# Shaping a minibinder against a Larkinella lipocalin-like domain

The target was a lipocalin-like domain-containing protein from Larkinella, possibly one domain of a longer chain. The site combined strand residues, including V67, Q69, T70, T85, N97 and E100, with loop residues N65, D82, A83, G84, A98 and L99.

Target sequence: MNTTTFRLVRLLIWLHCSALLGISCHRAPVKESGEDTNVLVGSWEKVSPAKCSQIYPDVIEFSANGVYQTQSELTSVPMAWDAGTYEVDRQIVKIANALEVSKTYRFVIKNGMVTFEDEQGCQVPYRRM

Starting binder sequence: SRELLERLQRDDAFMQDFFRSRGIRNPADLRRFLRRNGFTAVERVEFFRIIRRYLDIRERQQQ

This is the structural model for those sequences.
């Protein structure tokens, strides 16, 4: 049968995809909540020494430029967060370490406290410094 | 590699030239550089601490 017709259909799909990309040069500008998108910026000190939270650092600092770094006393286990990048979307943060291992955490900020929740349901509260 | 990181930490002019000459403008550029050069986990952590300082300097210079 005719391979020429099949090629034309694929080319048209490519052209429409390009146009869509151009249209979405910015995402749907629902811009309702664009005012302050990074509530985690600053330094936070872990409170509550729950056993499940031992892999999380004593201090974490989130920079406005999308980088984080941590401080911890010497530990016998690898830390989940060491230094790297983070991205906030609503009440979820994606934290990627220096080896590009990335996980998402739900968080709630209330009264100068942020509480992260990991996949195992461990809640890790930090106080703003 | 130790000497490189120590100089990047202590010499801001050297650090700025290092990142600029390699086209490292943001954390994504840094990750590409680190992947291609085989640094250890400890070394990669230090690069992220150094690039934070670089990005802070650039932000101030753009004001």
């Amino acid at each position: 049968m005719n391979t020429t017709t099949f090629r034309l259909v694929r080319l048209l799909i490519w052209l429409h995809c390009s146009a869509l990309l151009g249209i979405s040069c910015h995402r749907a500008p629902v811009k309702e909540s664009g005012e302050d998108t990074n509530v985690l910026v600053g330094s936070w000190e872990k409170v509550s020494p729950a056993k499940c939270s031992q892999i999380y650092p004593d201090v974490i600092e989130f920079s406005a430029n999308g980088v984080y770094q941590t401080q911890s006393e010497l530990t016998s286990v690898p830390m989940a967060w060491d230094a790297g990048t983070y991205e906030v979307d609503r009440q979820i943060v994606k934290i990627a370490n220096a080896l590009e291992v990335s996980k998402t955490y739900r968080f709630v900020i209330k009264n100068g406290m942020v509480t992260f929740e990991d996949e195992q349901g461990c809640q890790v509260p930090y106080r703003r410094m | 590699s130790r000497e490189l990181l120590e100089r990047l930490q202590r010499d801001d002019a050297f650090m700025q030239d290092f990142f600029r000459s390699r086209g490292i403008r943001n954390p994504a550029d840094l990750r590409r550089f680190l992947r291609r050069n085989g640094f250890t986990a400890v070394e990669r952590v230090e690069f992220f601490r150094i690039i934070r300082r670089y990005l802070d300097i650039r932000e101030r210079q753009q004001q």

The 63-residue binder met this surface with helices 3 and 4. Each step tested a mutation on the current lead, the best design up to that point. All structures and effects on binding were inferred from computational predictions, and none was measured.

## Helix 2 and the face of helix 4

Introduced into the starting design, D12P produced a large loss in predicted binding. Binder D12, in helix 2, had no stable contact with the target, yet the variant could not be docked with confidence. The contacts do not explain this, though proline may have disturbed the helix and the fold behind the interface.

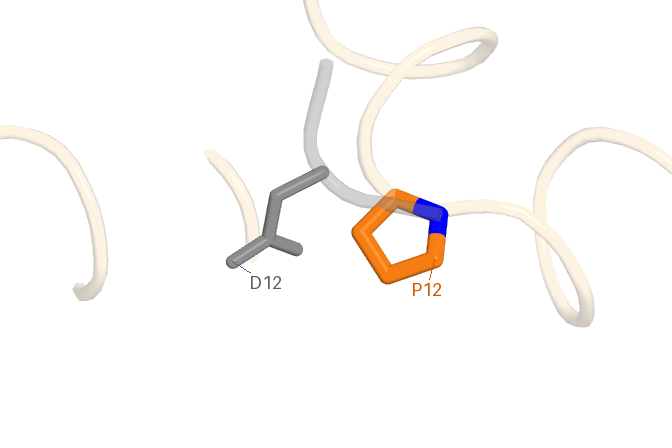
D12P, with no target residue near enough to draw; in the close-ups, old side chains are gray, new ones orange and target residues blue. Dashes in these pictures mark polar contacts in a single prediction; the description keeps to bonds found in a majority of the models.

F48P seemed to hurt predicted binding badly. Binder F48, in helix 4, had rested on target A83, G84 and A98, whose minimal side chains leave room for a flat ring. Proline gave no reliable complex, plausibly because it both removed that cover and strained the helix.

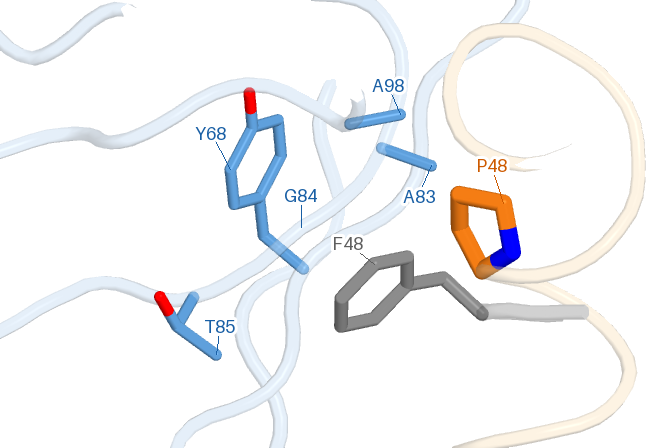
F48P overlaid on the earlier pose, with target Y68, A83, G84, T85 and A98.

The D56A variant was predicted to be much less able to bind. Binder D56, further along helix 4, had only grazed target N65, but with alanine the binder's placement became uncertain. So faint a contact hardly accounts for so large an effect.

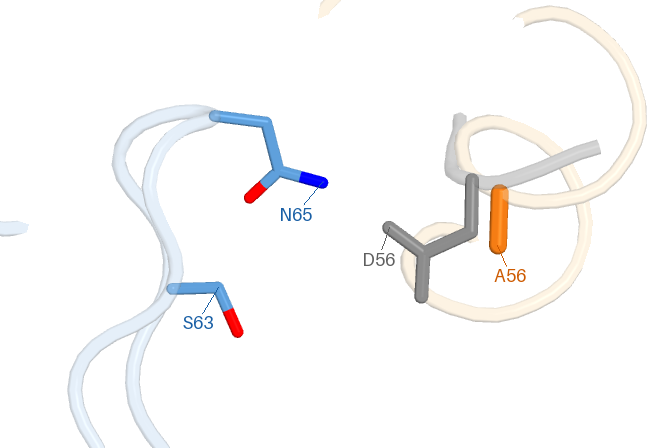
D56A beside target S63 and N65.

In the same lead, R49Q produced a steep fall in computed binding. Binder R49 had hydrogen-bonded from helix 4 to the backbone of target T70, and no dependable arrangement emerged with glutamine. Although glutamine can donate hydrogen bonds, it may have been too short to reach that strand.

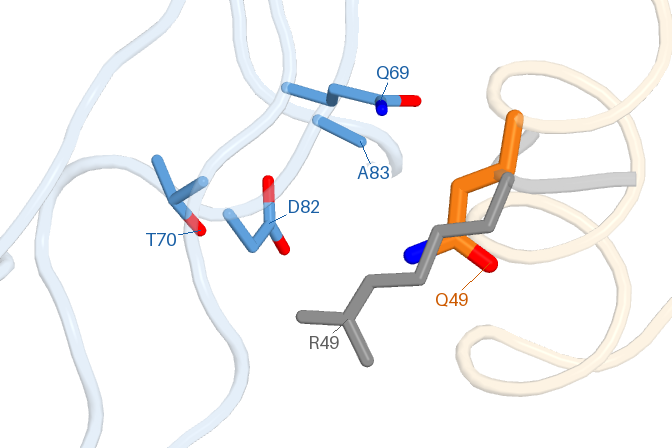
R49Q with target Q69, T70, D82 and A83.

## Helix 3 and the neighboring face of helix 4

R35L appeared very damaging to modelled binding. Binder R35, in helix 3, had lain against target E100 and formed a salt bridge with it. Leucine offers a carboxylate no countercharge, which may be why this variant found no convincing position on the target.

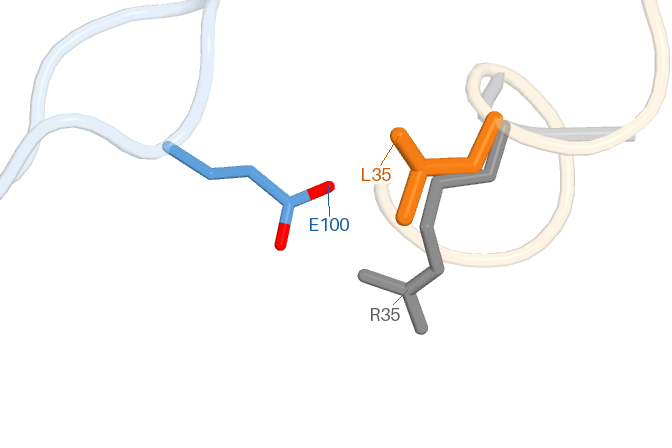
R35L superimposed on the earlier pose, next to target E100.

The L55N variant was expected to bind far less well. Binder L55, in helix 4, had leaned against target N65, whereas asparagine left the docking unresolved. A polar neighbor evidently did not guarantee that a polar side chain would suit; leucine's bulk and stronger helix preference may both have mattered.

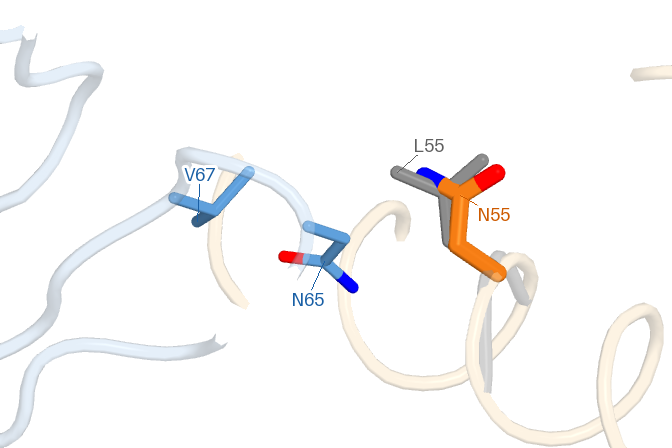
L55N laid onto the earlier pose, with target N65 and V67.

Placed in the current lead, F48L caused a large predicted loss in binding. The ring's contacts with target A83, G84 and A98 gave way to an uncertain complex. Leucine is hydrophobic and comfortable in a helix, so the result suggested that this patch needed the breadth and flatness of the ring as well.

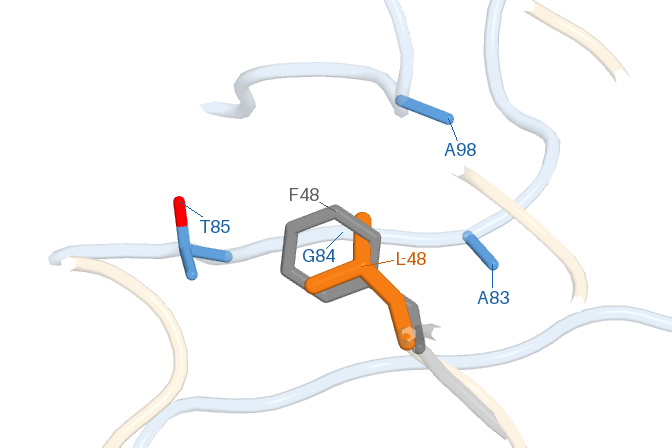
F48L overlaid on the earlier pose, with target A83, G84, T85 and A98.

P27M looked strongly unfavorable for predicted binding. Binder P27, early in helix 3, had nestled against target V67 and T85, and methionine yielded no trustworthy model of the complex. A compact, rigid ring may have fitted here, and set the start of the helix, better than a long flexible chain.

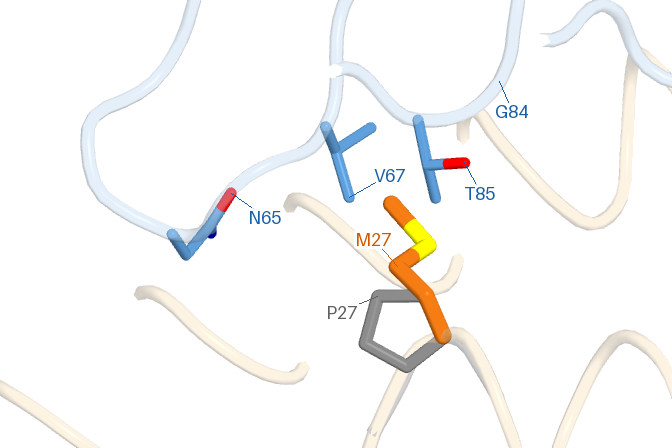
P27M superimposed on the earlier pose, with target N65, V67, G84 and T85.

The R31L variant was computed to be far less capable of binding. From helix 3, binder R31 had hydrogen-bonded to target T85 and the backbone of N97 while touching E100. Leucine's side chain can make none of those bonds, a likely reason that no well-defined complex appeared. The starting design remained the lead.

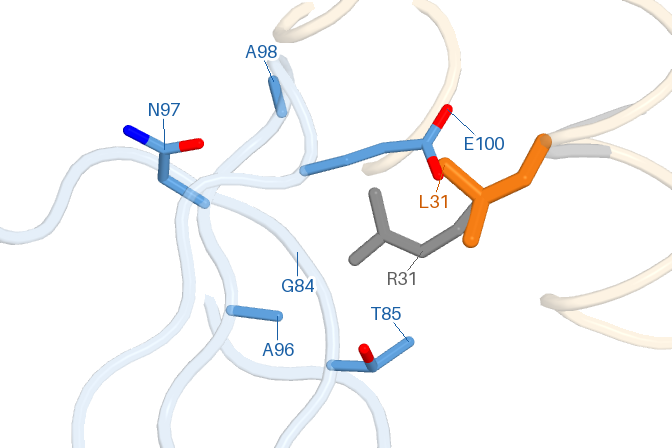
R31L laid onto the earlier pose, with target G84, T85, A96, N97, A98 and E100.

## Contacts along the target's strands and loops

Introduced into that design, R52N produced a gain in predicted binding and became the current lead. Binder R52, in helix 4, had stretched across target E61, V67 and Q69, making a salt bridge with E61. Asparagine gave up the bridge, kept the V67 contact and hydrogen-bonded to target S63, N65 and Q69. Close polar pairing apparently served better than a long-reaching charge.

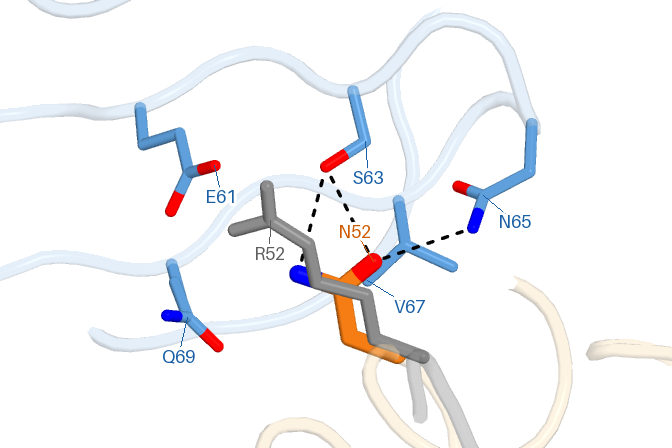
R52N among target E61, S63, N65, V67 and Q69.

R31Y seemed to weaken predicted binding severely. In the new lead, binder R31 had bonded to target T85 and the backbone of both A96 and N97, still touching E100. Tyrosine could not be placed reliably. Its rigid ring and lone hydroxyl, like leucine earlier, were probably no substitute for arginine's spread of donors.

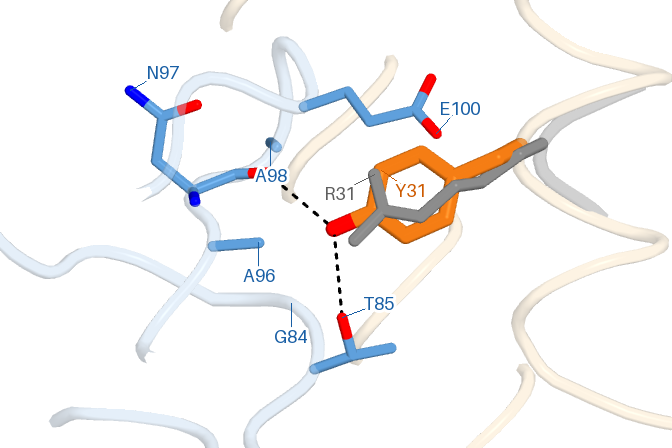
R31Y with target G84, T85, A96, N97, A98 and E100.

The V45E variant was predicted to leave the binder much less able to bind. Binder V45, in helix 4, had sat against target D82, and with glutamate the binding geometry was no longer clear. Repulsion between neighboring carboxylates is the natural interpretation.

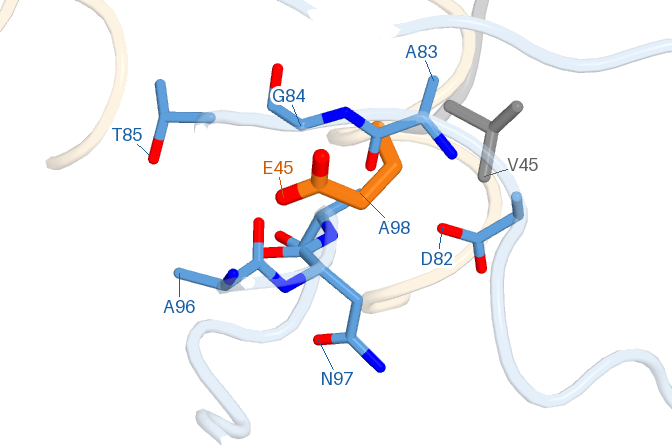
V45E overlaid on the earlier pose, with target D82, A83, G84, T85, A96, N97 and A98.

Added to the current lead, A28Q improved computed binding and was carried forward alongside N52. Neither alanine nor glutamine at this helix 3 position made a persistent contact with the target. Any benefit was presumably indirect, and the contacts leave it unexplained.

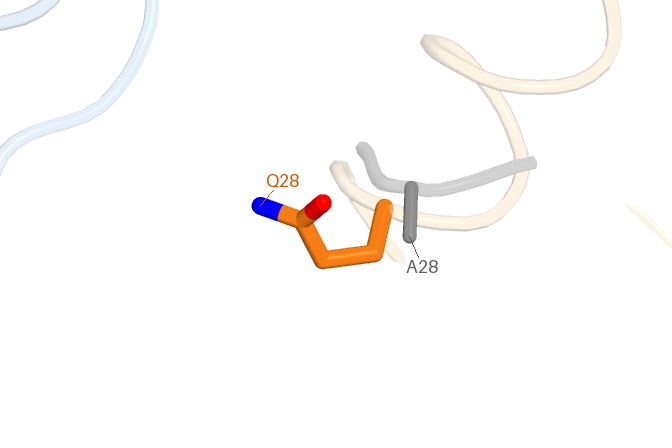
A28Q, with no target residue close enough to be shown.

N52Q appeared to do great harm to predicted binding. Binder N52 had bonded to target S63, N65 and Q69 and touched V67, but glutamine gave no credible docking. The extra methylene may have pushed the same amide out of register, without supplying the salt bridge that arginine had offered.

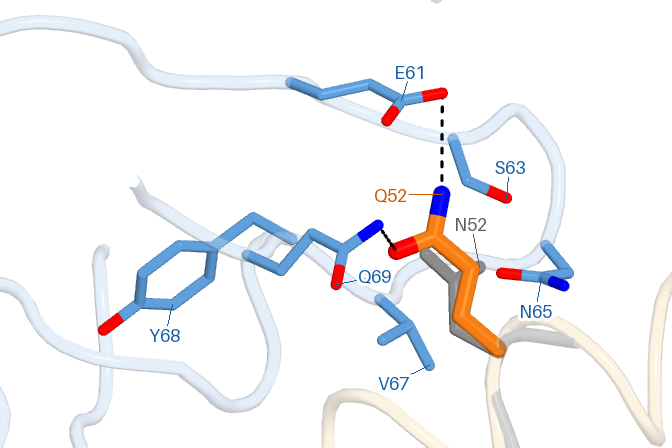
N52Q among target E61, S63, N65, V67, Y68 and Q69.

The F48L variant, now built on the lead carrying Q28 and N52, was again expected to bind far less well. Binder F48 had still covered target A83, G84 and A98, and leucine again left the complex ill defined. The gains elsewhere had apparently not made the ring dispensable.

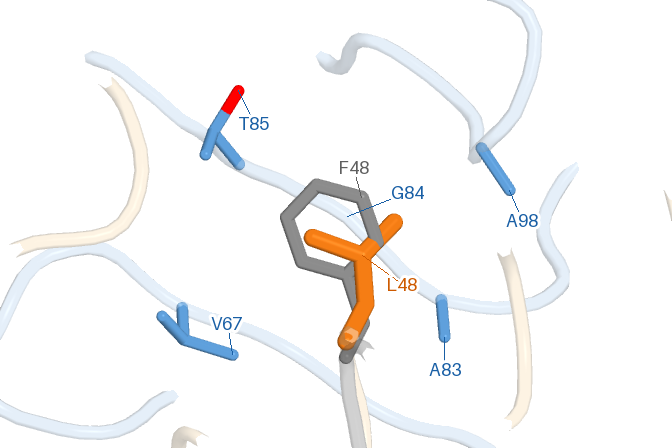
F48L superimposed on the earlier pose, with target V67, A83, G84, T85 and A98.

Retested in this lead, R31Y also produced a large loss in modelled binding. Arginine's bonds to target T85 and the N97 backbone, and its contact with E100, gave way to an unsettled placement. The repeat strengthened the case for a flexible hydrogen-bond donor at this position.

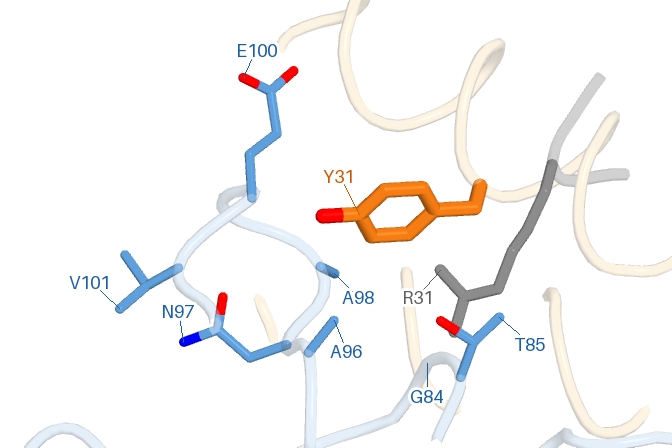
R31Y with target G84, T85, A96, N97, A98, E100 and V101.

F48W seemed to hurt predicted binding, though less than proline or leucine had. Tryptophan stayed on target A83 and G84 but traded A98 for V67 and T85. Binder R35 picked up contact with target E100, while binder P27 lost target T85 and binder R31 lost its bond to the target's N97 backbone. An aromatic ring thus preserved docking, but the larger one probably displaced helix 3, and F48 was kept.

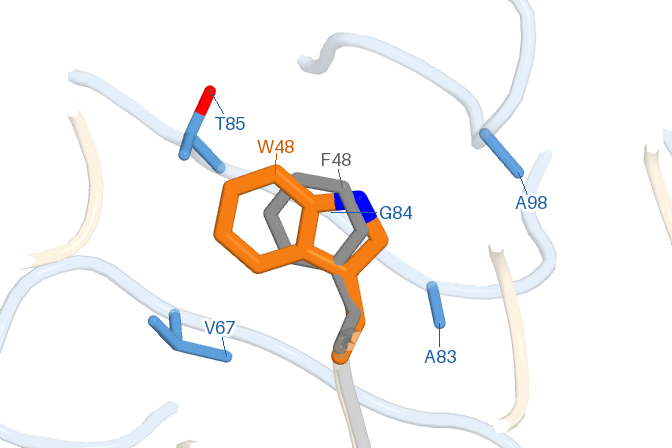
F48W with target V67, A83, G84, T85 and A98.

The N52S variant was predicted to be much better able to bind, and it became the lead. Serine gave up asparagine's bonds to target S63 and Q69, stayed against V67, and bonded to N65 through both its side chain and its backbone. Binder R49 gained a hydrogen bond to target Q69, binder D56 gained one to target N65, and binder R35 came against target E100, although binder P27 left target V67. The small side chain may have let helix 4 settle where its neighbors could bond too.

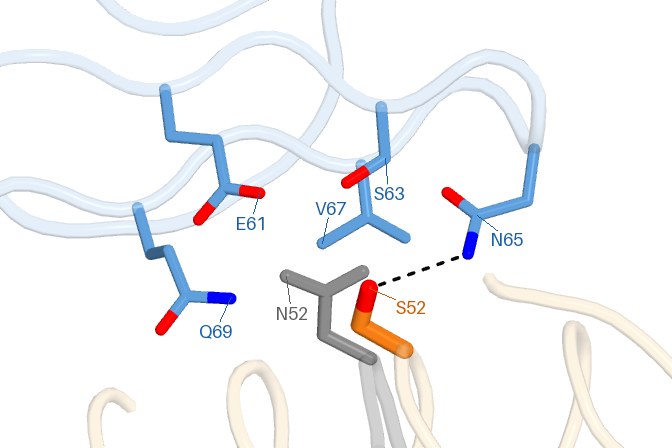
N52S among target E61, S63, N65, V67 and Q69.

## The interface as a whole

The best design overall carried A28Q+R52S, the serine having arrived by way of asparagine. Its interface was modelled with confidence, and its predicted binding was far better than that of the starting design.

Final binder sequence: SRELLERLQRDDAFMQDFFRSRGIRNPQDLRRFLRRNGFTAVERVEFFRIISRYLDIRERQQQ

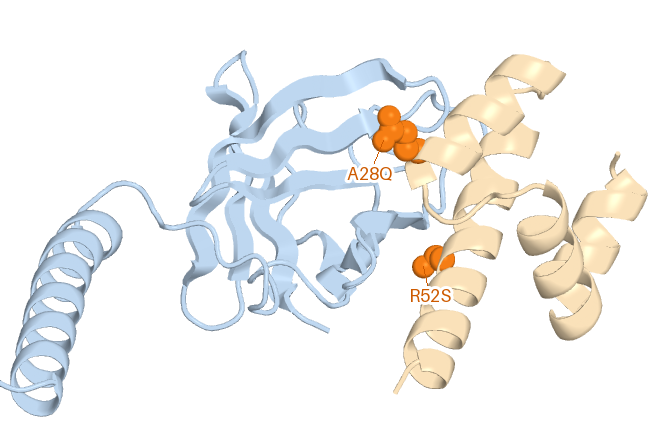
The final complex, with the target pale blue, the binder pale orange and side chains that differ from the start as orange spheres.

On helix 4, the predictions favored phenylalanine at binder position 48, covering target A83, G84 and A98, and a short polar residue at 52, best of all serine, beside target N65 and V67. They also favored keeping binder R49 for its reach to target Q69 and T70, L55 and D56 against target N65, and the uncharged V45 beside target D82. Binder A41 and R44 extended the interface to target L99, but were not tested.

On helix 3, they favored the compact P27 against target T85, R31 as a donor to target T85 and the A96 and N97 backbone, and R35 as the countercharge to target E100. Q28 was preferred without any evident contact.

The changes to avoid, by these predictions, were proline at 12 or 48, leucine or tryptophan in place of F48, an acid facing target D82, glutamine at 52, and the loss of arginine at 31, 35 or 49.